Tuning an antibody against a bacterial NIPSNAP family protein

The target, a bacterial NIPSNAP family protein or one domain of it: MLIDIRIYQCKSGMREEFFELYEKYGRGPQTRILGKPYSFVKSIEDPNEFILMWSYEDLADREAKRALMWDDPDWQEYVKHSKALGAVVSQYNKLVETV

The starting binder, an antibody Fv: VH: EVQLQQSGPELVKPGASVKMSCKASGYDLDDYSMHWVKQKPGQGLEWIGYIDTDSTLIKYNEKFKGKATLTSDKSSSTAYMELSSLTSEDSAVYYCARGAPMKYWGQGTLVTVSA VL: DIVMTQSPATLSVTPGDRVSLSCRASQSIKNYVHWYRQKSHESPRLLIKYANKLESGIPSRFSGSGSGSDFTLSINSVEPEDVGVYYCQNSRDTPLTFGSGTKLEIK

The predicted pose of the binder on its target:
């Protein structure tokens, strides 16, 4: 099983505002296409950091599903709102396999 | 509108290196992988490799390891391929194409290796 | 490496003919196969994705079928604009190999 670990950094004080926006516009289309997240967690040490993890069968599955997500009109609407809010300022990603 | 604009043709000497560019517009480079494909005159398509700037994963066809180097620059929305130690076998058109399936293709960069 | 074998190498047809182009993978690739057409002096164009899904903007006379290791691209009624070389591509595992192509000619 392939896991895509996505670590996001928000502007100071904006993580929870981003969660509200994501819940309203992003979670629906993203989970419809990618399925249930492997994990969605927030950092204890950094109030502006959260981690979202997605599972895939393999790299081909990840490529196919991400392409469907980016072509999706509801996802594109979320992206417009997310860019306008500007809460997420950086991300760091790791692809890993279960042992 | 999604577009991939490649750099112009290159006439180079054997043993030299060339670095070509593929500028993406109409989408974010992190959203899809960028693939590179070789086509010698009158011949078929040969997959070179891809770069996925979202995951930082780079994959090469083993045939092109040591020949091709894939990089990208998100700030300029540009992917690059460098070909090293050029020989006449490297004379071809080189395409960039956005992620599998390859829906969007650049116009191709002609590389001619001539003494 | 997964080898993609296309047949026939060349197909000469009359406009209006129904044609089928074959692509066989050396091992199962499920539905991770795409089909492209390349016209002379142009970049390839995606026609069919994931074995049987028609790409937007592609005429409905094009269709794809198959799964596992045997795939077919069909053109229900060939038009003069369909001349070119048709490639299948594995996208299951790297290297993402292309077939050698089928050249479609109109007489």
């Amino acid at each position: 099983m392939l896991i895509d670990i996505r670590i996001y950094q928000c502007k100071s004080g904006m993580r929870e505002e981003f969660f509200e926006l994501y819940e309203k516009y992003g979670r629906g289309p993203q989970t419809r296409i990618l399925g249930k997240p492997y994990s969605f967690v927030k950092s204890i040490e950094d109030p502006n950091e959260f981690i979202l993890m997605w599972s895939y069968e393999d790299l081909a599955d990840r490529e196919a599903k991400r392409a469907l997500m980016w072509d999706d009109p509801d996802w594109q609407e979320y992206v417009k709102h997310s860019k306008a809010l500007g809460a997420v300022v950086s991300q760091y990603n790791k692809l890993v396999e279960t042992v | 509108e999604v577009q991939l604009q490649q750099s112009g043709p290159e006439l180079v000497k054997p043993g030299a290196s060339v670095k070509m560019s593929c500028k993406a517009s109409g989408y974010d480079l992190d959203d899809y992988s960028m693939h590179w494909v070789k086509q010698k005159p009158g011949q078929g398509l040969e997959w070179i490799g891809y770069i996925d700037t979202d995951s930082t994963l780079i994959k090469y066809n083993e045939k092109f390891k040591g020949k091709a180097t894939l990089t990208s620059d998100k700030s300029s929305s540009t992917a690059y391929m460098e070909l090293s130690s050029l020989t006449s076998e490297d004379s071809a058109v080189y395409y960039c194409a956005r992620g599998a399936p390859m829906k969007y293709w650049g116009q191709g960069t002609l590389v001619t290796v001539s003494a | 490496d997964i080898v993609m074998t296309q047949s026939p190498a060349t197909l000469s047809v009359t406009p209006g003919d129904r044609v089928s182009l074959s692509c066989r993978a050396s091992q199962s690739i499920k539905n991770y196969v795409h089909w492209y057409r390349q016209k002379s002096h142009e970049s390839p164009r995606l026609l069919i994705k994931y074995a049987n899904k028609l790409e937007s903007g592609i005429p409905s006379r094009f269709s794809g079928s198959g799964s596992g290791s045997d795939f077919t691209l069909s053109i229900n009624s060939v038009e003069p604009e369909d001349v070119g070389v048709y490639y299948c591509q594995n996208s299951r595992d790297t290297p993402l190999t292309f077939g050698s192509g089928t050249k479609l000619e109109i007489k």

The site centres on a helical stretch of the target from L59 to D71, flanked by loop residues E57 and D58 and by strand residues including R6, Q91, N93 and L95. Antibody residues are marked heavy or light and numbered sequentially along each chain. All structures and binding outcomes here come from computation, and none has been measured.

1. Relative to the starting design, heavy D31K, heavy S55D and light Y32T make a far poorer predicted binder. The original residues rest against target W70, L95 and A60, respectively. The mutant cannot be placed reliably, so its contacts are unknown. Putting an acid beside a leucine and shrinking a tyrosine may both hurt, but neither is tested alone.

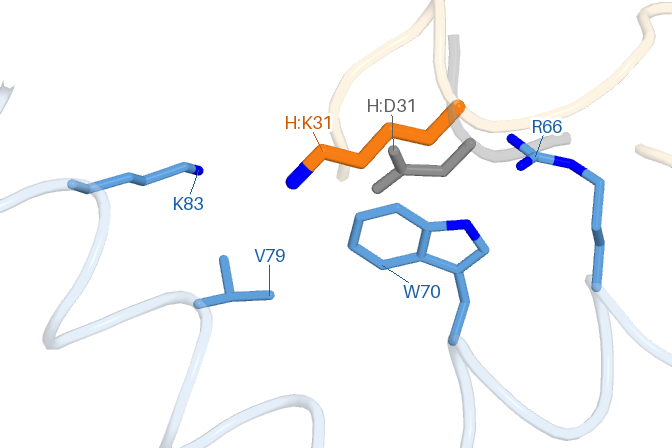
Heavy D31K laid onto the earlier pose near target R66, W70, V79 and K83, with the old side chain gray, the new one orange and the target blue. These views use one predicted model apiece and draw its polar contacts as dashes; the description keeps to bonds found in a majority of the models.

2. Light K30R with light Y50W improves predicted binding, and this mutant becomes the best design so far. In CDR-L1, arginine keeps lysine's salt bridge to target E57. In CDR-L2, tryptophan covers target A64 as tyrosine did. The partners are unchanged, so the contacts do not reveal which substitution helps.

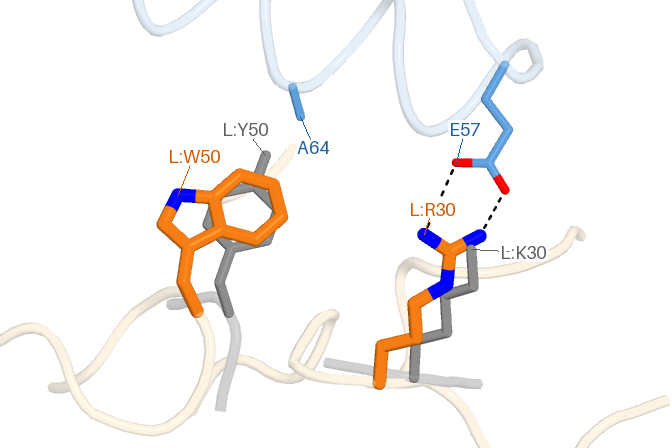
Light K30R and Y50W with target E57 and A64.

3. The heavy L57D, light R30P mutant is a drop, with far worse predicted binding. Heavy L57 lies against target L59, and light R30 pairs with E57. No dependable pose emerges, but aspartate is a poor match for a leucine surface, and proline cannot form a salt bridge.

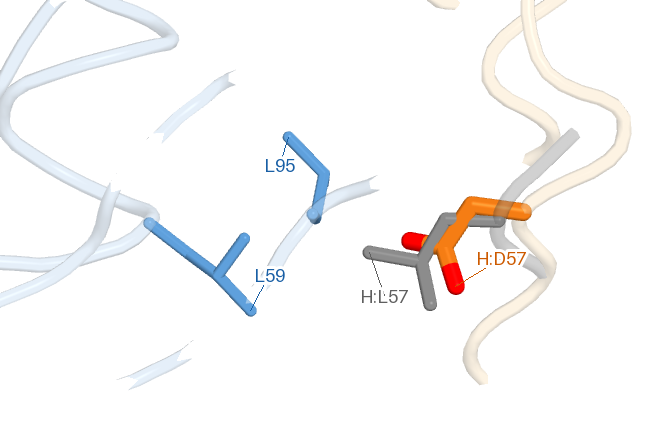
Heavy L57D laid onto the earlier pose near target L59 and L95.

4. Heavy Y32E, G99N and A100P make a much poorer predicted binder than the best design so far. Heavy Y32, in CDR-H1, covers target A67 and W70 and hydrogen bonds to D71, while the two small CDR-H3 residues only graze the helix. The mutant's placement is uncertain. Replacing the ring with an acid near D71 could be costly, as could reshaping CDR-H3.

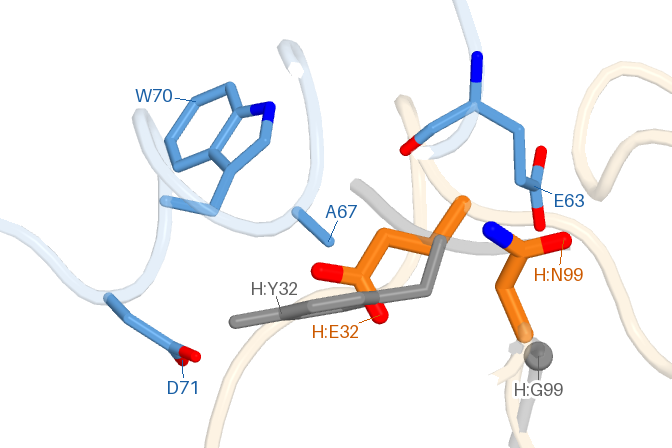
Heavy Y32E and G99N laid onto the earlier pose near target E63, A67, W70 and D71.

5. Pairing heavy D54T with light S91G severely impairs predicted binding. Heavy D54, in CDR-H2, forms salt bridges with target R6, R62 and R66 and hydrogen bonds with Q91 and N93, whereas light S91 just brushes A60. The mutant has no trustworthy pose. The missing charge is the likelier cause, though the pair cannot establish that.

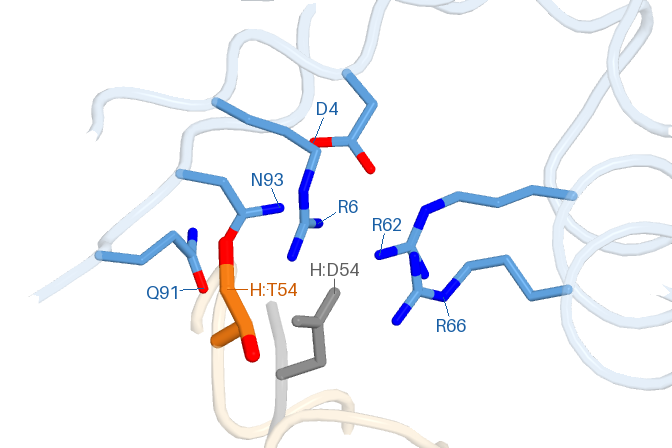
Heavy D54T with target D4, R6, R62, R66, Q91 and N93.

6. The heavy D54N mutant is another drop, predicted to bind far worse. Asparagine has nearly the shape of aspartate but no charge. It keeps the hydrogen bond to target Q91 and loses the arginine salt bridges, while heavy D30 and Y32 also lose contacts with the helix. This argues that the arginine cluster needs a negative charge, even with target D4 nearby.

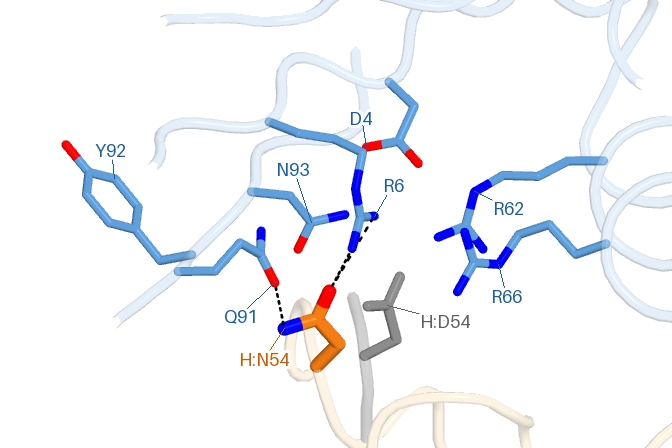
Heavy D54N with target D4, R6, R62, R66, Q91 and N93.

7. Heavy D31Q makes a better predicted binder and is carried forward. Glutamine rests on target W70, as aspartate did, and the gains appear elsewhere: heavy D28 forms a salt bridge with K83, and heavy H35 hydrogen bonds to E63. The longer, neutral side chain may let CDR-H1 settle more favorably.

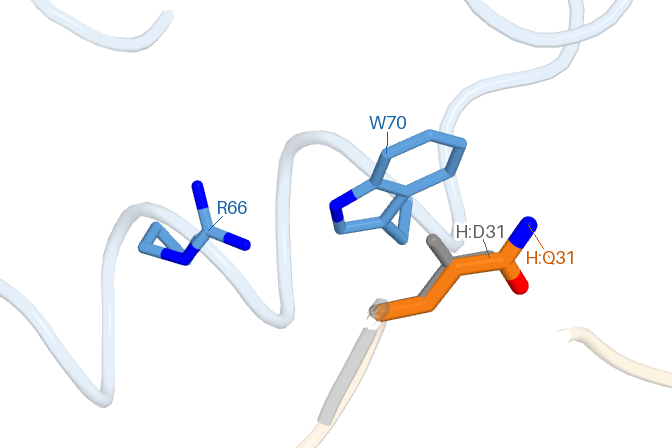
Heavy D31Q with target R66 and W70.

8. Light S91D sharply impairs predicted binding. Either residue at this CDR-L3 position only skims target A60, yet heavy D30 loses its backbone hydrogen bond to R66, and heavy D54 loosens against R66 and Q91. An extra acid may be unwelcome near this acidic part of the target, but the local contacts do not explain the loss.

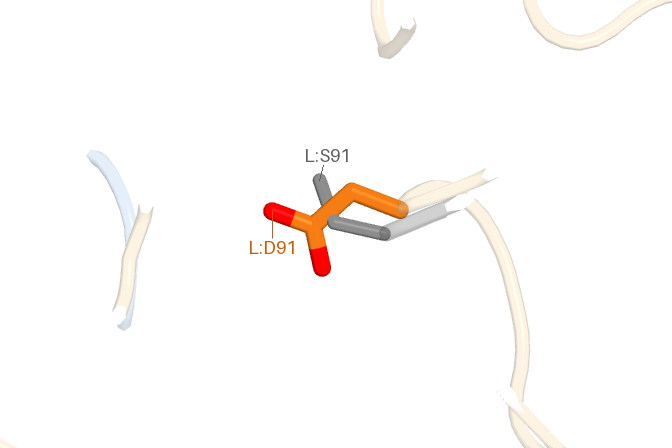
Light S91D, with no target residue close enough to draw.

9. The heavy Y32M, A100N mutant is predicted to bind far worse and is dropped. Methionine still covers target A67 and W70 but cannot make tyrosine's hydrogen bond to D71. Asparagine presses more closely on E63, and heavy K103 gains a salt bridge to D71, while contacts around R66 rearrange. These gains seem not to compensate, though either substitution could be responsible.

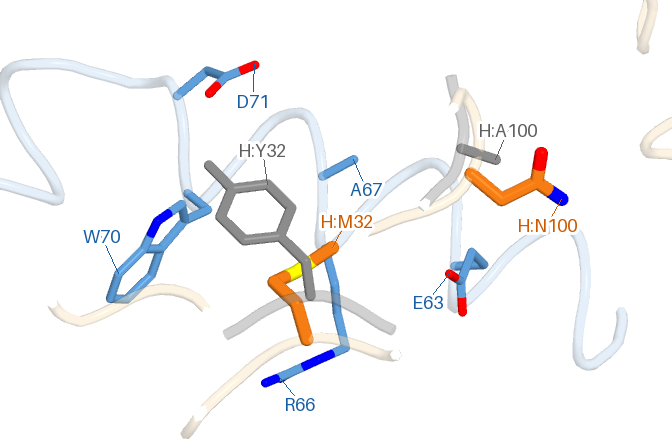
Heavy Y32M and A100N with target E63, R66, A67, W70 and D71.

10. Heavy S33T with light W50Y gives a predicted binder roughly equivalent to the best design so far, and neither substitution is kept. Threonine preserves serine's hydrogen bond to target E63 and adds packing against it. Tyrosine still covers A64, while light R92 loses a salt bridge to E57. The effects may be small, or may cancel.

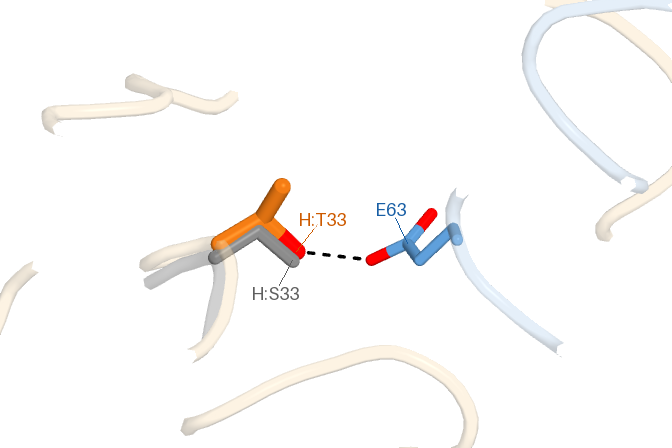
Heavy S33T with target E63.

11. Heavy Q31F impairs predicted binding. An aromatic ring looks like a natural partner for target W70, and phenylalanine does lie against it. However, heavy D28 loses its salt bridge to K83, and heavy D54 no longer packs against R66. Covering W70 apparently counts for little if neighboring contacts suffer.

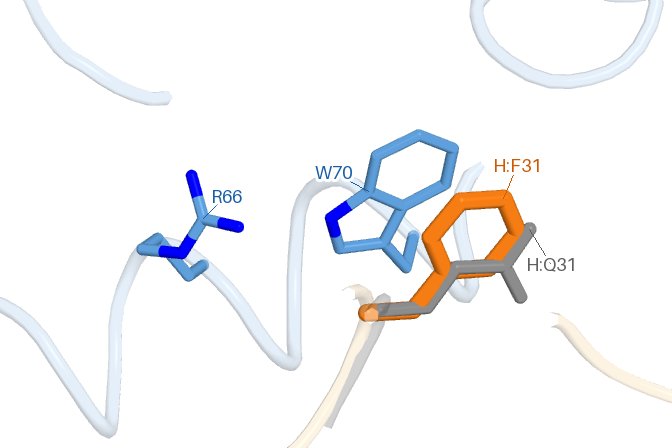
Heavy Q31F with target R66 and W70.

12. The heavy S33E mutant is a drop, with much worse predicted binding. Serine's hydroxyl hydrogen bonds to target E63, whereas glutamate loses that bond and puts one negative charge against another. Repulsion is the natural explanation, perhaps worsened by the longer side chain.

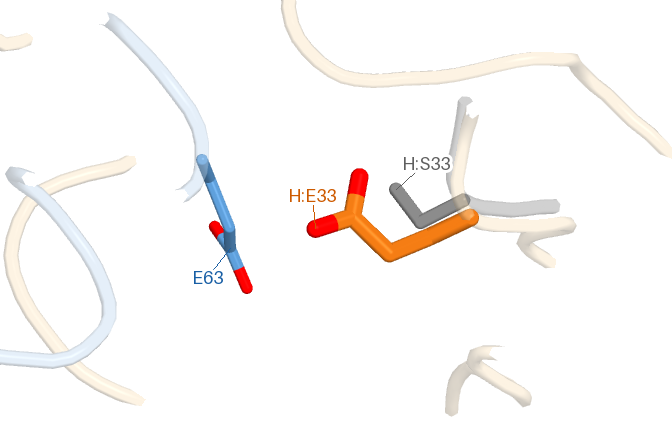
Heavy S33E with target E63.

13. Heavy Y50R, heavy D54V and light Y32W make a far poorer predicted binder. The two tyrosines originally touch target L59 and A60, the first only lightly, and the mutant cannot be positioned with confidence. Valine removes the charge facing the arginines, which could be enough given the D54N result, so little can be said about the other substitutions.

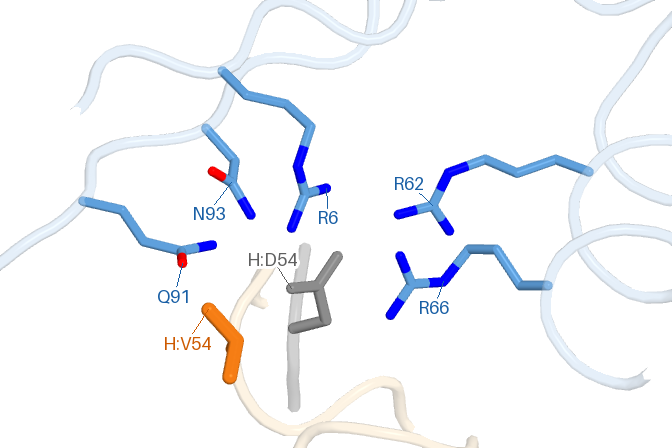
Heavy D54V laid onto the earlier pose near target R6, R62, R66, Q91 and N93.

14. Combining heavy S33T, light W50Y and light L96H improves predicted binding, and all three are carried forward. Threonine again bonds to and packs against target E63, and tyrosine covers A64. Mutant 10 differs only by lacking light L96H, which points to the histidine as the source of the gain in this setting. Leucine has no stable target contact, while histidine just reaches E63 and heavy A100 closes in on the same residue. A more polar pocket may suit this glutamate, even though heavy D54 gives up its bond to Q91.

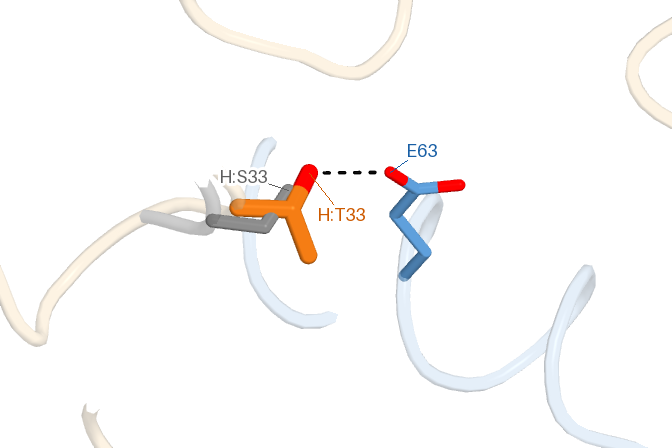
Heavy S33T with target E63.

15. The heavy Q31W, H35N mutant brings no gain and no loss in predicted binding, and is set aside. Tryptophan lies against target W70 and extends to Q76, while asparagine loses histidine's hydrogen bond to E63. The changes may offset each other. Either way, position 31 can accommodate a large ring in this combination.

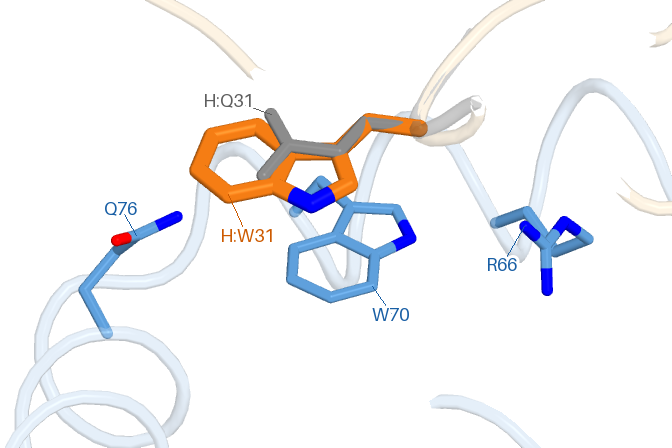
Heavy Q31W with target R66, W70 and Q76.

16. Relative to the best design so far, heavy H35R, heavy G99K and light Y50M make a far poorer predicted binder. Arginine forms a salt bridge with target E63 and methionine still covers A64, but lysine only grazes W70 and the whole pose shifts. Heavy D28, D30 and Y32 lose contacts with K83, R66 and A67, respectively. The long basic side chains may be too bulky for the space around E63.

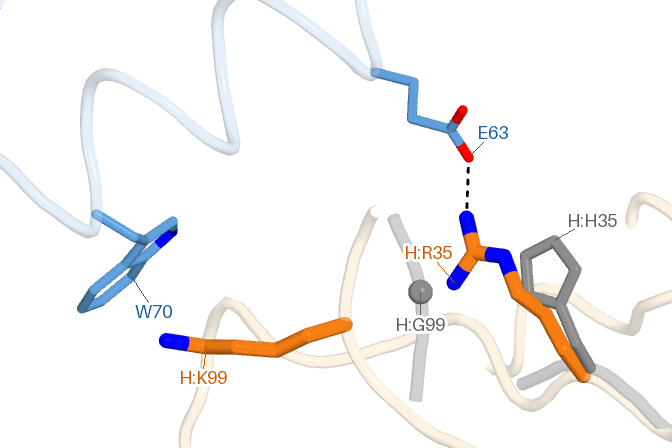
Heavy H35R and G99K near target E63 and W70, with the old binder laid onto the new pose.

The best design overall is mutant 14: VH: EVQLQQSGPELVKPGASVKMSCKASGYDLDQYTMHWVKQKPGQGLEWIGYIDTDSTLIKYNEKFKGKATLTSDKSSSTAYMELSSLTSEDSAVYYCARGAPMKYWGQGTLVTVSA VL: DIVMTQSPATLSVTPGDRVSLSCRASQSIRNYVHWYRQKSHESPRLLIKYANKLESGIPSRFSGSGSGSDFTLSINSVEPEDVGVYYCQNSRDTPHTFGSGTKLEIK

It carries heavy D31Q and S33T and light K30R and L96H, with light Y50 restored. It has a confidently modelled interface and is predicted to bind far better than the starting design.

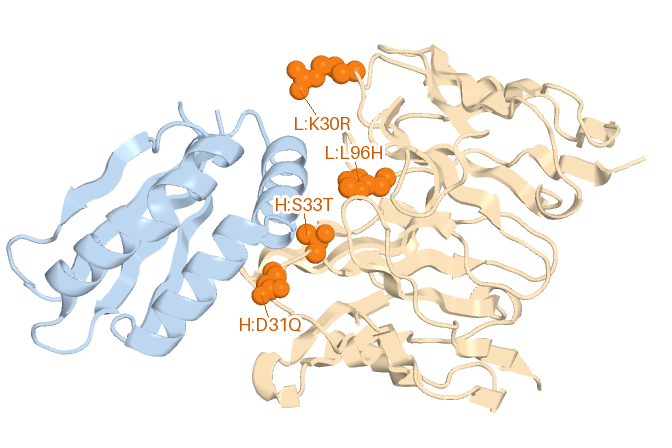
The final complex, with the target pale blue, the binder pale orange and the side chains that differ from the start as orange spheres.

So what does this target want? The predictions favor an aspartate at heavy 54 facing target R6, R62 and R66, supported by heavy D52. Around target E63 they favor compact polar partners: a hydroxyl at heavy 33 and histidine at light 96, with heavy H35 adding a hydrogen bond. The best design also keeps heavy Y32 to cover A67 and W70 while bonding to D71, and glutamine at heavy 31 against W70.

At the edges, the favored designs pair light R30 and R92 with target E57 and D58, and heavy D28 with K83. They cover L59 with heavy L57, and A60 and A64 with aromatic rings at light 32 and 50, though these roles are not tested singly.

The predictions argue against neutralizing heavy D54, placing acids at heavy 33 or light 91, and putting phenylalanine at heavy 31. Every mutant that enlarges heavy G99 or A100 also fares poorly, although always alongside other substitutions.